The surface this antibody Fv covers is made of a helix, the loop that follows it and neighboring strands, with charged side chains set among hydrophobic ones. It belongs to a DUF4279 domain-containing protein from Pseudomonadota.

Target sequence: MITTVNQDDCLDYFVVVHGIDPQTYERMAVHFECRRGGVRPTDQSRFISIPVTVGTLGSTLAWVKTELNGRHYELHLIVSVATNLSWGEVLIPAQIALLAGQAEAAIKIVFQLKRT

Starting Fv: VH: QVQLQQSDAELVKPGASVKISCKASGYTSTKYVIHWVKQKPEQGLEWIGYISRKSGKTKYNEKFKGKATLTADKSSSTAYMQLNSLTSEDSAVYFCKMSPDDYWGQGTTLTVSS VL: DIVMTQSQKFMSTSLGNRVSVTCKASQNINDFLAWFQQKPGQSPKTLIYSASYRYSGVPDRFTGSGSGTDFTLTINNVQSEDLAEYFCQQDFSEEDTFGGGTKLEIK

This is the structural model for those sequences.
């Protein structure tokens, strides 16, 4: 789905949700086996990072949108690109851009140097 | 309240193996990832790996592949780390940590001495 | 592997001062950075997650900042109970890694 022009590039994906209630946080943590999250001390609202793959990105965005329907939240799709070149391209298919927009997700692309 | 209770300190001889436990209590087992961290005296923290209790998925720091084996028992809410072929370099305090909520165990001191 | 570097191993300050602990990542980790406090003989405690958000029960005088590769933990109005070692940690990759630590002494 999301691709680069270099076969040696490494792609990682995360869906990060901020401003969720404790019950929703627990459901996401269990459902996705999340490794990263946090608790805001003032209102007990939480953030959670959901690891995704090329094959699970669409269904994850759809699940999160459905789970959070009618709630206030902030959603980021993070695409990390590790490359050994000084240039590159990231192709985001229209279908993924549509799903992100429907879920009100910002797309954040993170570039980094692949050294070894 | 969630508590991670680790097994007692161990004094073992070089070449032996040890199995350190980390039991979650006071809350549901809905937190599925347990990390293990090594801390030698006067040194920093070194990540060993994690185990997902839901799927059994593990990930290891390359440095600890072959040294550490992570397992979990869902029915007892207990995660285990086995350390093999112990040397004096394995003497440290070992912590378990739950994710995504950050609860830390109290630490288990391992002393490897001839 | 992602290397986390805390260039200051030891820092000394006075009560009421402002101190900044720095951490550098060997690659862009976005905001996937946490700060931990460890007092002598105790387990680490989470201070900051996602580079800048305070964990439950952490005083307002602890402030995290930065993104990408350069991160800072700032302690304003340093108190005697802030005598501890401070570690950064990335969780961007599946292999979590820690900085070498910075010991804060209060004189």
């Amino acid at each position: 789905m999301i691709t680069t022009v270099n076969q040696d590039d490494c792609l990682d994906y995360f869906v990060v949700v901020h401003g969720i209630d404790p019950q929703t946080y627990e459901r996401m943590a269990v459902h996705f086996e999340c490794r990263r999250g946090g608790v805001r001390p003032t209102d007990q609202s939480r953030f959670i990072s959901i690891p995704v793959t090329v094959g699970t990105l669409g269904s994850t965005l759809a699940w999160v949108k459905t789970e959070l329907n009618g709630r206030h939240y902030e959603l980021h799709l993070i695409v990390s690109v590790a490359t050994n070149l000084s240039w590159g391209e990231v192709l985001i298919p229209a279908q993924i851009a549509l799903l992100a927009g429907q879920a009100e997700a910002a797309i954040k692309i993170v570039f980094q140097l692949k050294r070894t | 309240q969630v508590q991670l209770q680790q097994s007692d300190a161990e004094l073992v001889k070089p070449g032996a193996s040890v199995k350190i436990s980390c039991k979650a209590s006071g809350y549901t087992s809905t937190k599925y990832v347990i990390h293990w961290v090594k801390q030698k005296p006067e040194q920093g923290l070194e990540w060993i790996g994690y185990i997902s209790r839901k799927s059994g998925k593990t990930k290891y720091n390359e440095k600890f592949k072959g040294k550490a084996t992570l397992t979990a028992d869902k029915s007892s809410s207990t995660a285990y780390m086995q350390l093999n072929s112990l040397t004096s370099e394995d003497s440290a305090v070992y912590f378990c940590k739950m994710s995504p909520d950050d609860y830390w165990g109290q630490g288990t001191t391992l002393t490897v001495s001839s | 592997d992602i290397v986390m570097t805390q260039s200051q191993k030891f820092m000394s300050t006075s009560l009421g001062n402002r101190v900044s602990v720095t951490c550098k990542a060997s690659q862009n980790i976005n905001d996937f950075l946490a700060w931990f406090q460890q007092k002598p003989g105790q387990s680490p405690k989470t201070l900051i997650y996602s580079a800048s958000y305070r964990y439950s029960g952490v005083p307002d005088r602890f402030t995290g900042s930065g993104s990408g590769t350069d991160f800072t933990l700032t302690i304003n109005n340093v108190q005697s109970e802030d005598l501890a070692e401070y570690f950064c940690q990335q969780d961007f990759s599946e292999e979590d890694t820690f900085g070498g630590g910075t010991k804060l002494e209060i004189k």

Binder residues carry H: or L: for the heavy or light chain, and unprefixed residues are the target's. Numbering is sequential along each chain. All structures and binding outcomes here are a model's predictions, not measurements.

What does L:N28I, in CDR-L1, do to the starting design?

Prediction: The variant is more likely to bind, by the model, and becomes the running best. The asparagine only grazes Val110, Phe111 and Gln112, whereas isoleucine rests against Gln112, perhaps offering a better nonpolar fit. Elsewhere, H:Asp101 gains a salt bridge with Arg46.

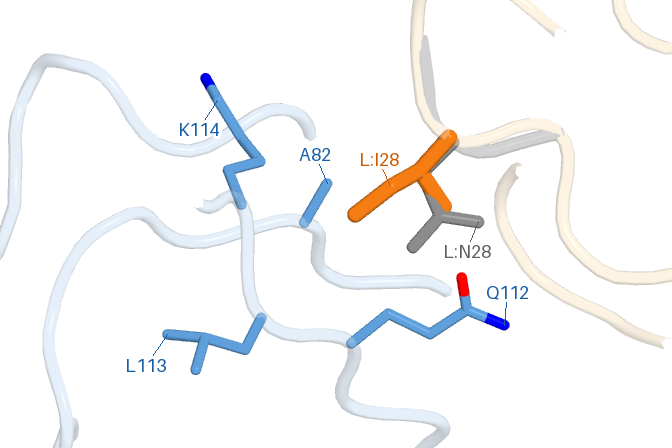
L:N28I near Ala82, Gln112 and Lys114, with the old side chain gray, the new one orange and target residues blue. The close-ups each come from a single predicted structure, whose polar contacts are dashed; the text follows the consensus of the predictions, so the two can differ.

What follows from H:Y27S and H:Y32R in CDR-H1, together with H:P100Y in CDR-H3?

Prediction: This step is computed to be highly unfavorable and is dropped. Beforehand, H:Tyr27 brushes Glu26, H:Tyr32 lies along the helix, and H:Pro100 nestles among Tyr25, Ala29, Arg35 and Arg36. The variant cannot be placed reliably, so its contacts cannot single out a cause.

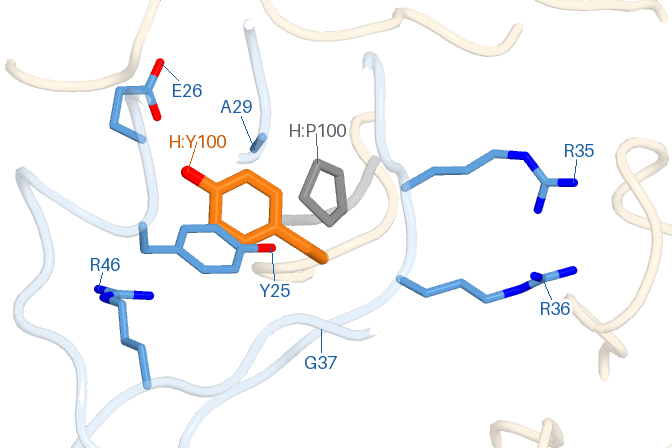
H:P100Y beside Tyr25, Ala29, Arg35 and Arg36.

How does H:Y32R fare with H:S52G in CDR-H2 and L:N30F in CDR-L1?

Prediction: The trio is predicted to boost binding and is carried forward. H:Arg32 trades the tyrosine's helix packing for a salt bridge with Glu26. L:Phe30 gives up a hydrogen bond to Ser80 but spreads over Cys10, Asp12, Ser80, Val81, Ala82 and Gln112. H:Gly52 loses the serine's hydrogen bond to Glu33. Charge pairing and aromatic burial plausibly outweigh the losses, though no change is isolated.

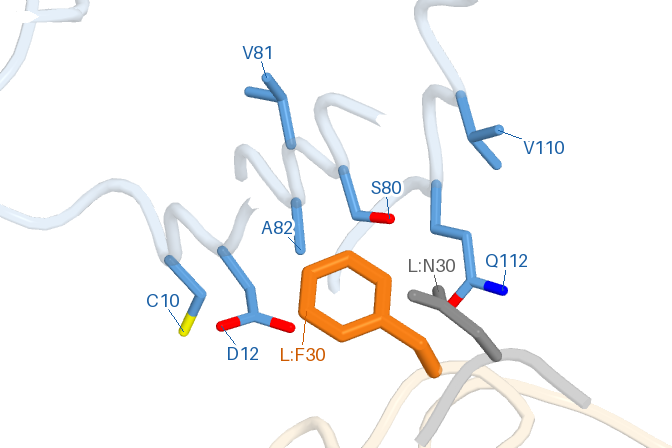
L:N30F among Cys10, Asp12, Ser80, Val81, Ala82 and Gln112.

What if H:K31F in CDR-H1, H:S99A in CDR-H3 and L:S93L in CDR-L3 come together?

Prediction: They are predicted to be harmful and are not kept. H:Phe31 loses the lysine's contact with Val30, while H:Ala99 still meets Arg35. L:Leu93 retains a backbone hydrogen bond to Arg35 and reaches Asp12. The pose shifts and H:Ser29 lets go of Glu26, so a looser hold on the helix may be the cost.

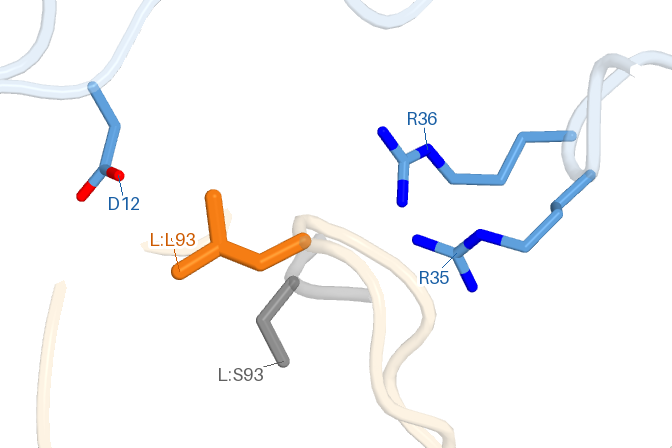
L:S93L near Asp12, Arg35 and Arg36.

What does H:P100W do alone?

Prediction: By the model, this variant is far less likely to bind, so proline stays. The proline fits against Tyr25, Ala29 and Arg36, while tryptophan yields no dependable pose. A tight site or a need for proline's rigid backbone would fit both this result and the step containing H:P100Y.

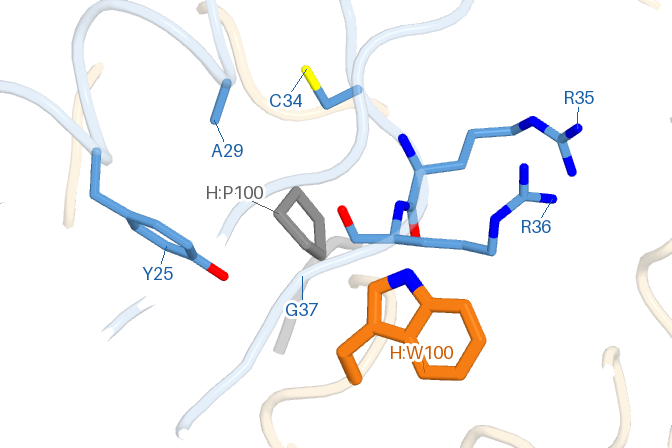
H:P100W beside Tyr25, Ala29 and Arg36.

How does the design respond to L:Y53D in CDR-L2?

Prediction: The change is predicted to diminish binding and is discarded. Tyrosine leans on Pro41 and Phe47, but aspartate makes no lasting contact. A short, charged side chain is probably a poor substitute for a ring on this nonpolar patch.

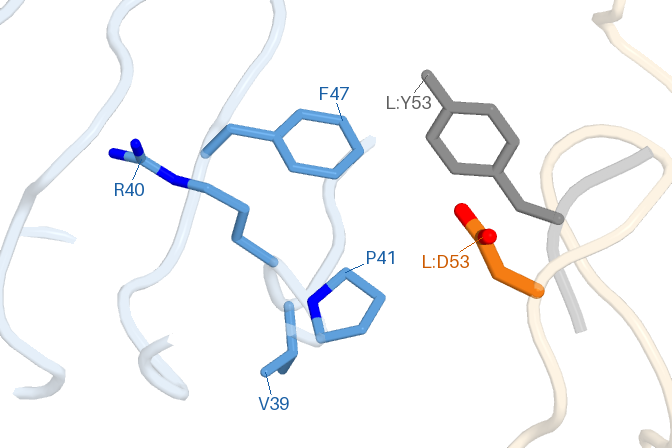
L:Y53D near Pro41 and Phe47.

What comes of pairing H:K54R in CDR-H2 with L:F92R in CDR-L3?

Prediction: The pair is computed to be favorable and joins the running best. Like the lysine, H:Arg54 lies against Val30 and His31, but it hydrogen-bonds to their backbones. L:Arg92 turns the phenylalanine's simple contact with Asp12 into a salt bridge. Arginine suits both exposed carbonyls and carboxylates, so either change could contribute.

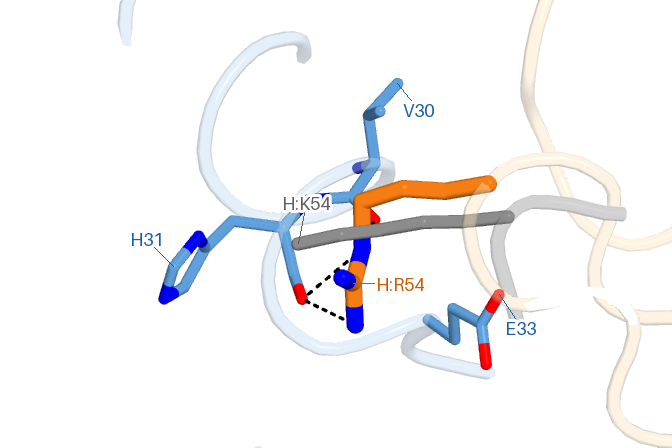
H:K54R beside Val30, His31 and Glu33.

What is the effect of H:T28L in CDR-H1?

Prediction: It is predicted to be harmless but brings no gain, and threonine is retained. Both residues touch Glu26, and H:Tyr27 picks up Gln23. Extra hydrocarbon presumably has little to offer a glutamate.

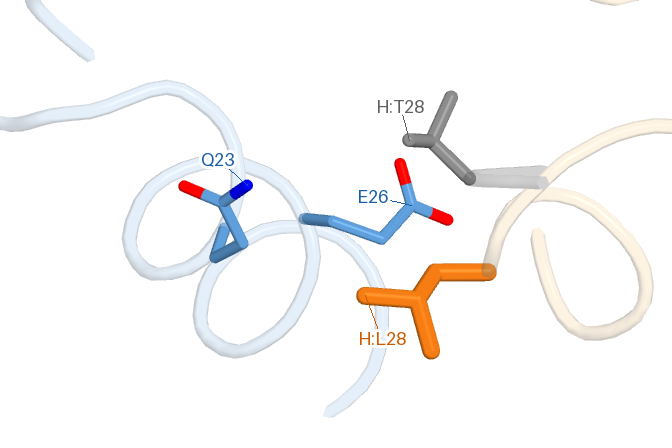
H:T28L near Gln23 and Glu26.

How does H:S55N in CDR-H2 turn out?

Prediction: It is computed to be strongly unfavorable and is left behind. Serine hydrogen-bonds to Glu33 through both backbone and side chain, whereas the asparagine variant has no trustworthy placement. Asparagine can form hydrogen bonds too, and the contacts do not explain so large a drop.

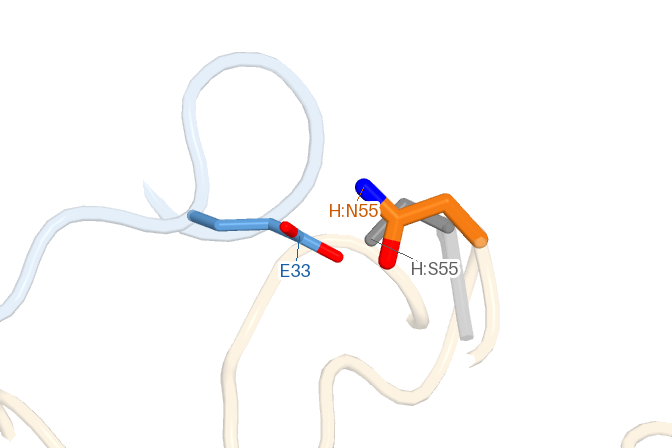
H:S55N next to Glu33.

And H:S55K, at the same position?

Prediction: The model finds it about as likely to bind as the running best, which keeps its serine. Lysine preserves the backbone bond to Glu33 and lies against that residue, while H:Val33 and H:Tyr50 gain contact with Arg35. The serine hydroxyl thus seems dispensable, and its loss alone cannot account for the asparagine result.

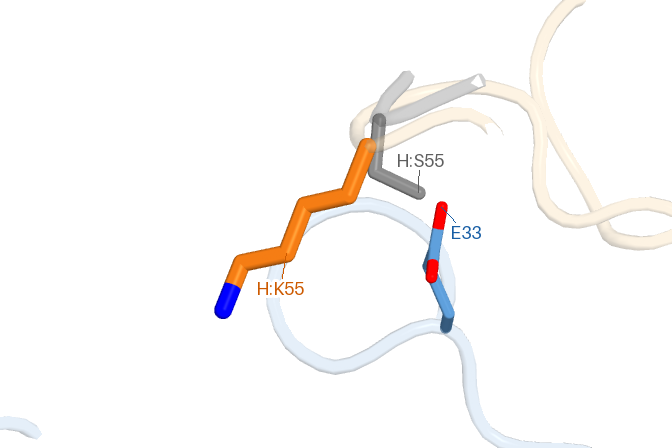
H:S55K next to Glu33.

What happens with H:S29K in CDR-H1, H:D101Y in CDR-H3 and L:D96W in CDR-L3?

Prediction: The set is predicted to diminish binding sharply and is rejected. In the running best, H:Ser29 bonds to Glu26 through its backbone, H:Asp101 hydrogen-bonds to Tyr25 and pairs with Arg46, and L:Asp96 pairs with Arg35. The new pose is uncertain, but removing acidic partners of target arginines is a plausible cause.

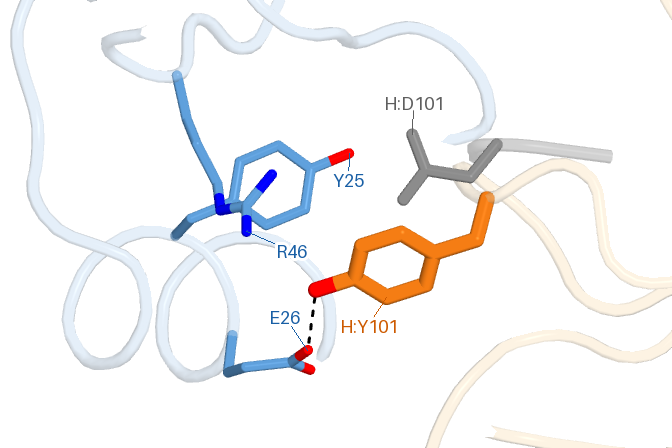
H:D101Y near Tyr25, Glu26 and Arg46.

Where do H:H35W in CDR-H1 and L:R92W lead?

Prediction: Together they are predicted to be very harmful, and neither is kept. H:Trp35 presses on Arg35, which the histidine hardly reaches. L:Trp92 meets Ser80 and makes a backbone hydrogen bond to Arg36, but the Asp12 salt bridge is gone. L:Ile28 also leaves Cys10, Ala82 and Lys114 for Gln112. The added bulk apparently fails to repay these losses.

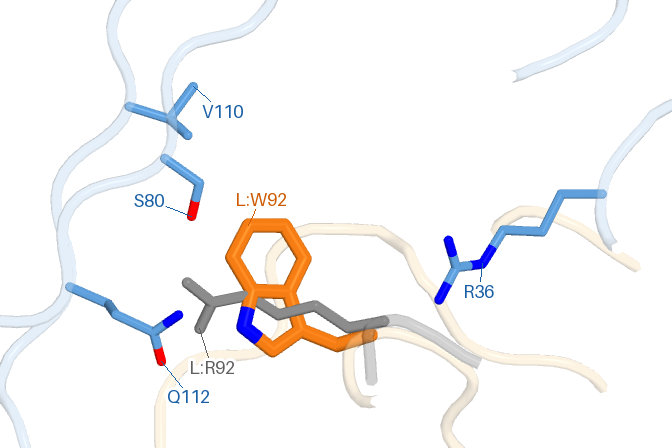
L:R92W near Arg36, Ser80, Val110 and Gln112.

What does H:S99L in CDR-H3 do?

Prediction: It is predicted to be helpful and enters the running best. Serine only skims Cys34 and Arg35, while leucine settles against Arg35, probably along the nonpolar part of its side chain. CDR-H1 also adjusts: H:Thr30 gains a hydrogen bond to Glu26 as H:Thr28, H:Ser29 and H:Lys31 lose helix contacts.

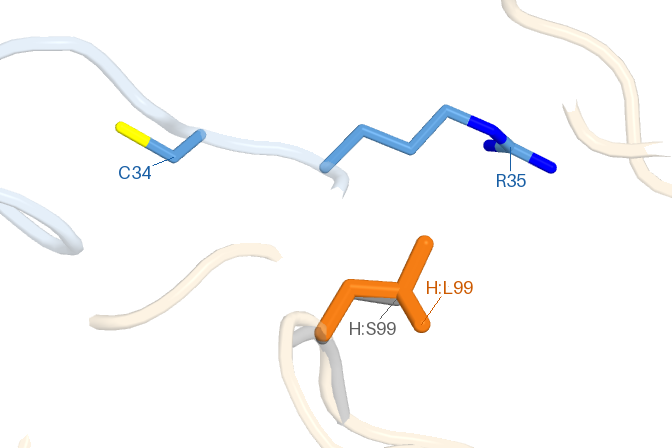
H:S99L beside Cys34 and Arg35.

What results from H:S55Y with L:Y49F in the framework and L:E95Y in CDR-L3?

Prediction: The variant is much less likely to bind, by the model, and is set aside. H:Ser55 had bonded to Glu33, L:Tyr49 to the backbone of Val39, and the L:Glu95 backbone to Arg35. Phenylalanine lacks the hydroxyl for the Val39 bond, but with several changes and no reliable structure, the cause stays open.

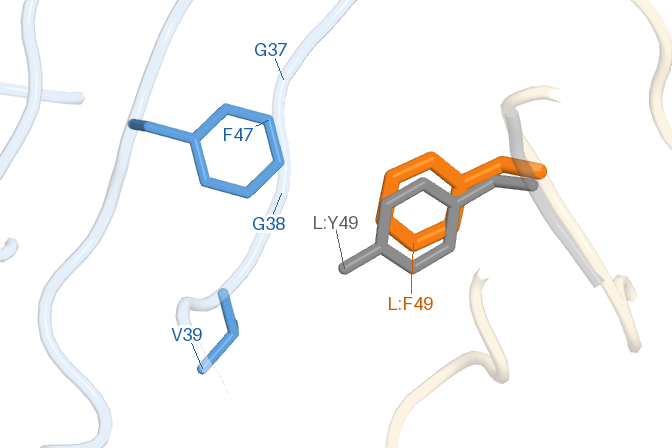
L:Y49F near Gly38, Val39 and Phe47.

How does L:S93K fare by itself?

Prediction: The change is computed to be neutral and is not adopted. Serine and lysine both hydrogen-bond to Arg35 through the backbone, which may be why this swap matters little.

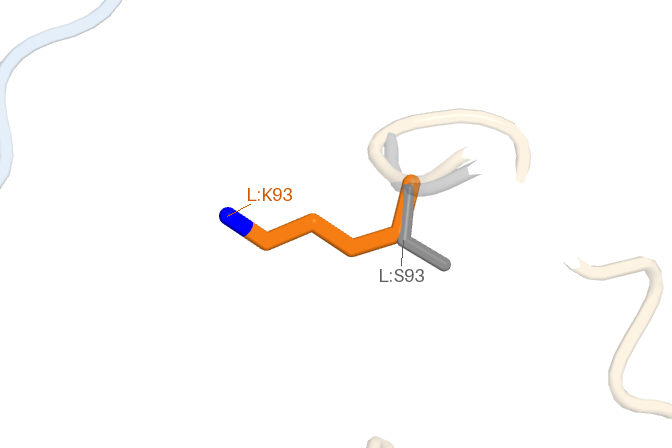
L:S93K, with no target residue close enough to be drawn.

What about L:I28L together with L:D91Y in CDR-L3?

Prediction: This step is predicted to diminish binding greatly, and the running best stands. L:Ile28 sits against Cys10, Ala82 and Lys114, while L:Asp91 touches Arg36 and makes backbone hydrogen bonds to Arg35 and Arg36. The model cannot settle on a pose for the variant. Tyrosine may crowd this basic loop, though the leucine could share responsibility.

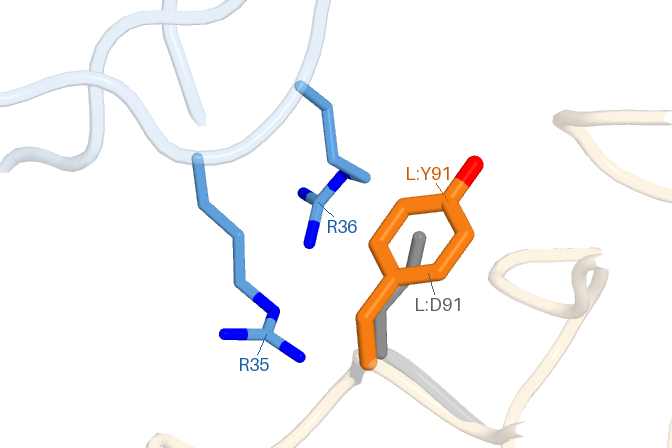
L:D91Y beside Arg35 and Arg36.

What is the joint effect of L:F30I and L:S93D?

Prediction: It is computed to be unfavorable, so both are dropped. Isoleucine keeps Asp12 and Gln112 but loses the phenylalanine's reach to Cys10, Ser80, Val81 and Ala82. L:Asp93 loses the backbone bond to Arg35. Either loss could matter, and a new salt bridge between L:Asp31 and Arg36 does not appear to compensate.

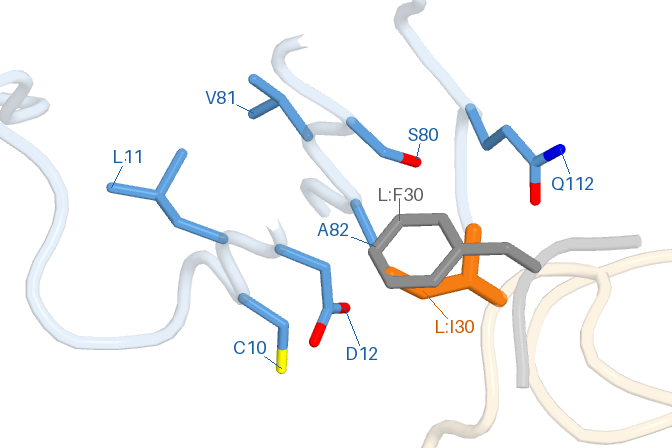
L:F30I among Cys10, Asp12, Ser80, Ala82 and Gln112.

How do H:D101W and L:S93Q do together?

Prediction: The pair is predicted to be harmful and is not carried forward. Tryptophan lies on Gly38 and Val39, giving up the aspartate's bonds to Tyr25 and Arg46. L:Gln93 scarcely reaches Arg35, where serine made a backbone bond. The new packing seems a poor exchange for these polar links.

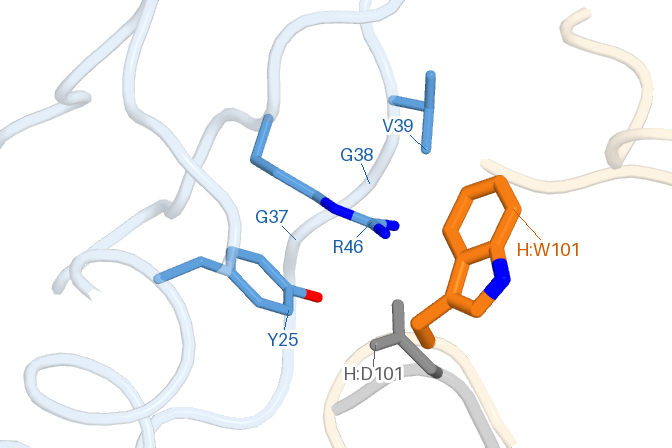
H:D101W near Tyr25, Gly38, Val39 and Arg46.

The overall best design carries H:Y32R, H:S52G, H:K54R, H:S99L, L:N28I, L:N30F and L:F92R. By the model, it is far more likely to bind than the start, and its interface is confidently predicted.

Final Fv: VH: QVQLQQSDAELVKPGASVKISCKASGYTSTKRVIHWVKQKPEQGLEWIGYIGRRSGKTKYNEKFKGKATLTADKSSSTAYMQLNSLTSEDSAVYFCKMLPDDYWGQGTTLTVSS VL: DIVMTQSQKFMSTSLGNRVSVTCKASQIIFDFLAWFQQKPGQSPKTLIYSASYRYSGVPDRFTGSGSGTDFTLTINNVQSEDLAEYFCQQDRSEEDTFGGGTKLEIK

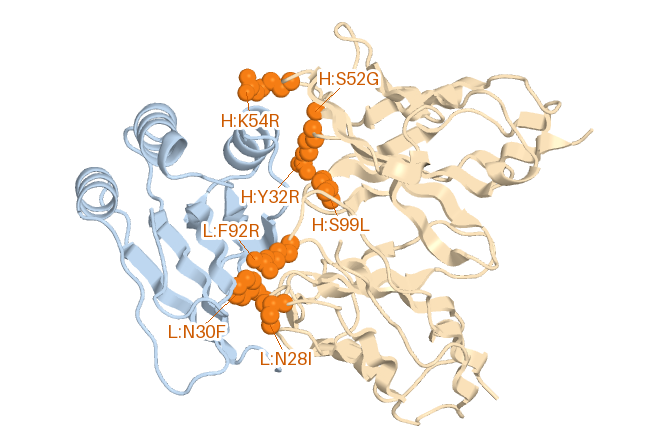
The whole final complex, with the target pale blue, the binder pale orange and side chains that differ from the start as orange spheres.

The predictions favor a binder that matches this target's charges. Arginines at H:32 and L:92 face Glu26 and Asp12, and aspartates at H:101 and L:96 face Arg46 and Arg35. Hydrogen bonds extend the grip, from H:Arg54 to the end of the helix, H:Ser55 to Glu33, L:Tyr49 to Val39, and the CDR-L3 backbone to Arg35 and Arg36. Most of these positions change only in combination, so their individual worth is inferred.

They also favor nonpolar side chains sized to their sites: isoleucine at L:28 and probably phenylalanine at L:30 over Cys10 and Ala82, leucine at H:99 against Arg35, compact proline at H:100 beside Tyr25 and Ala29, and tyrosine rather than aspartate at L:53. They weigh against asparagine at H:55, against giving up salt bridges for bulk, and against crowding the region around Arg35 and Arg36 with new large aromatic rings, most clearly at H:100.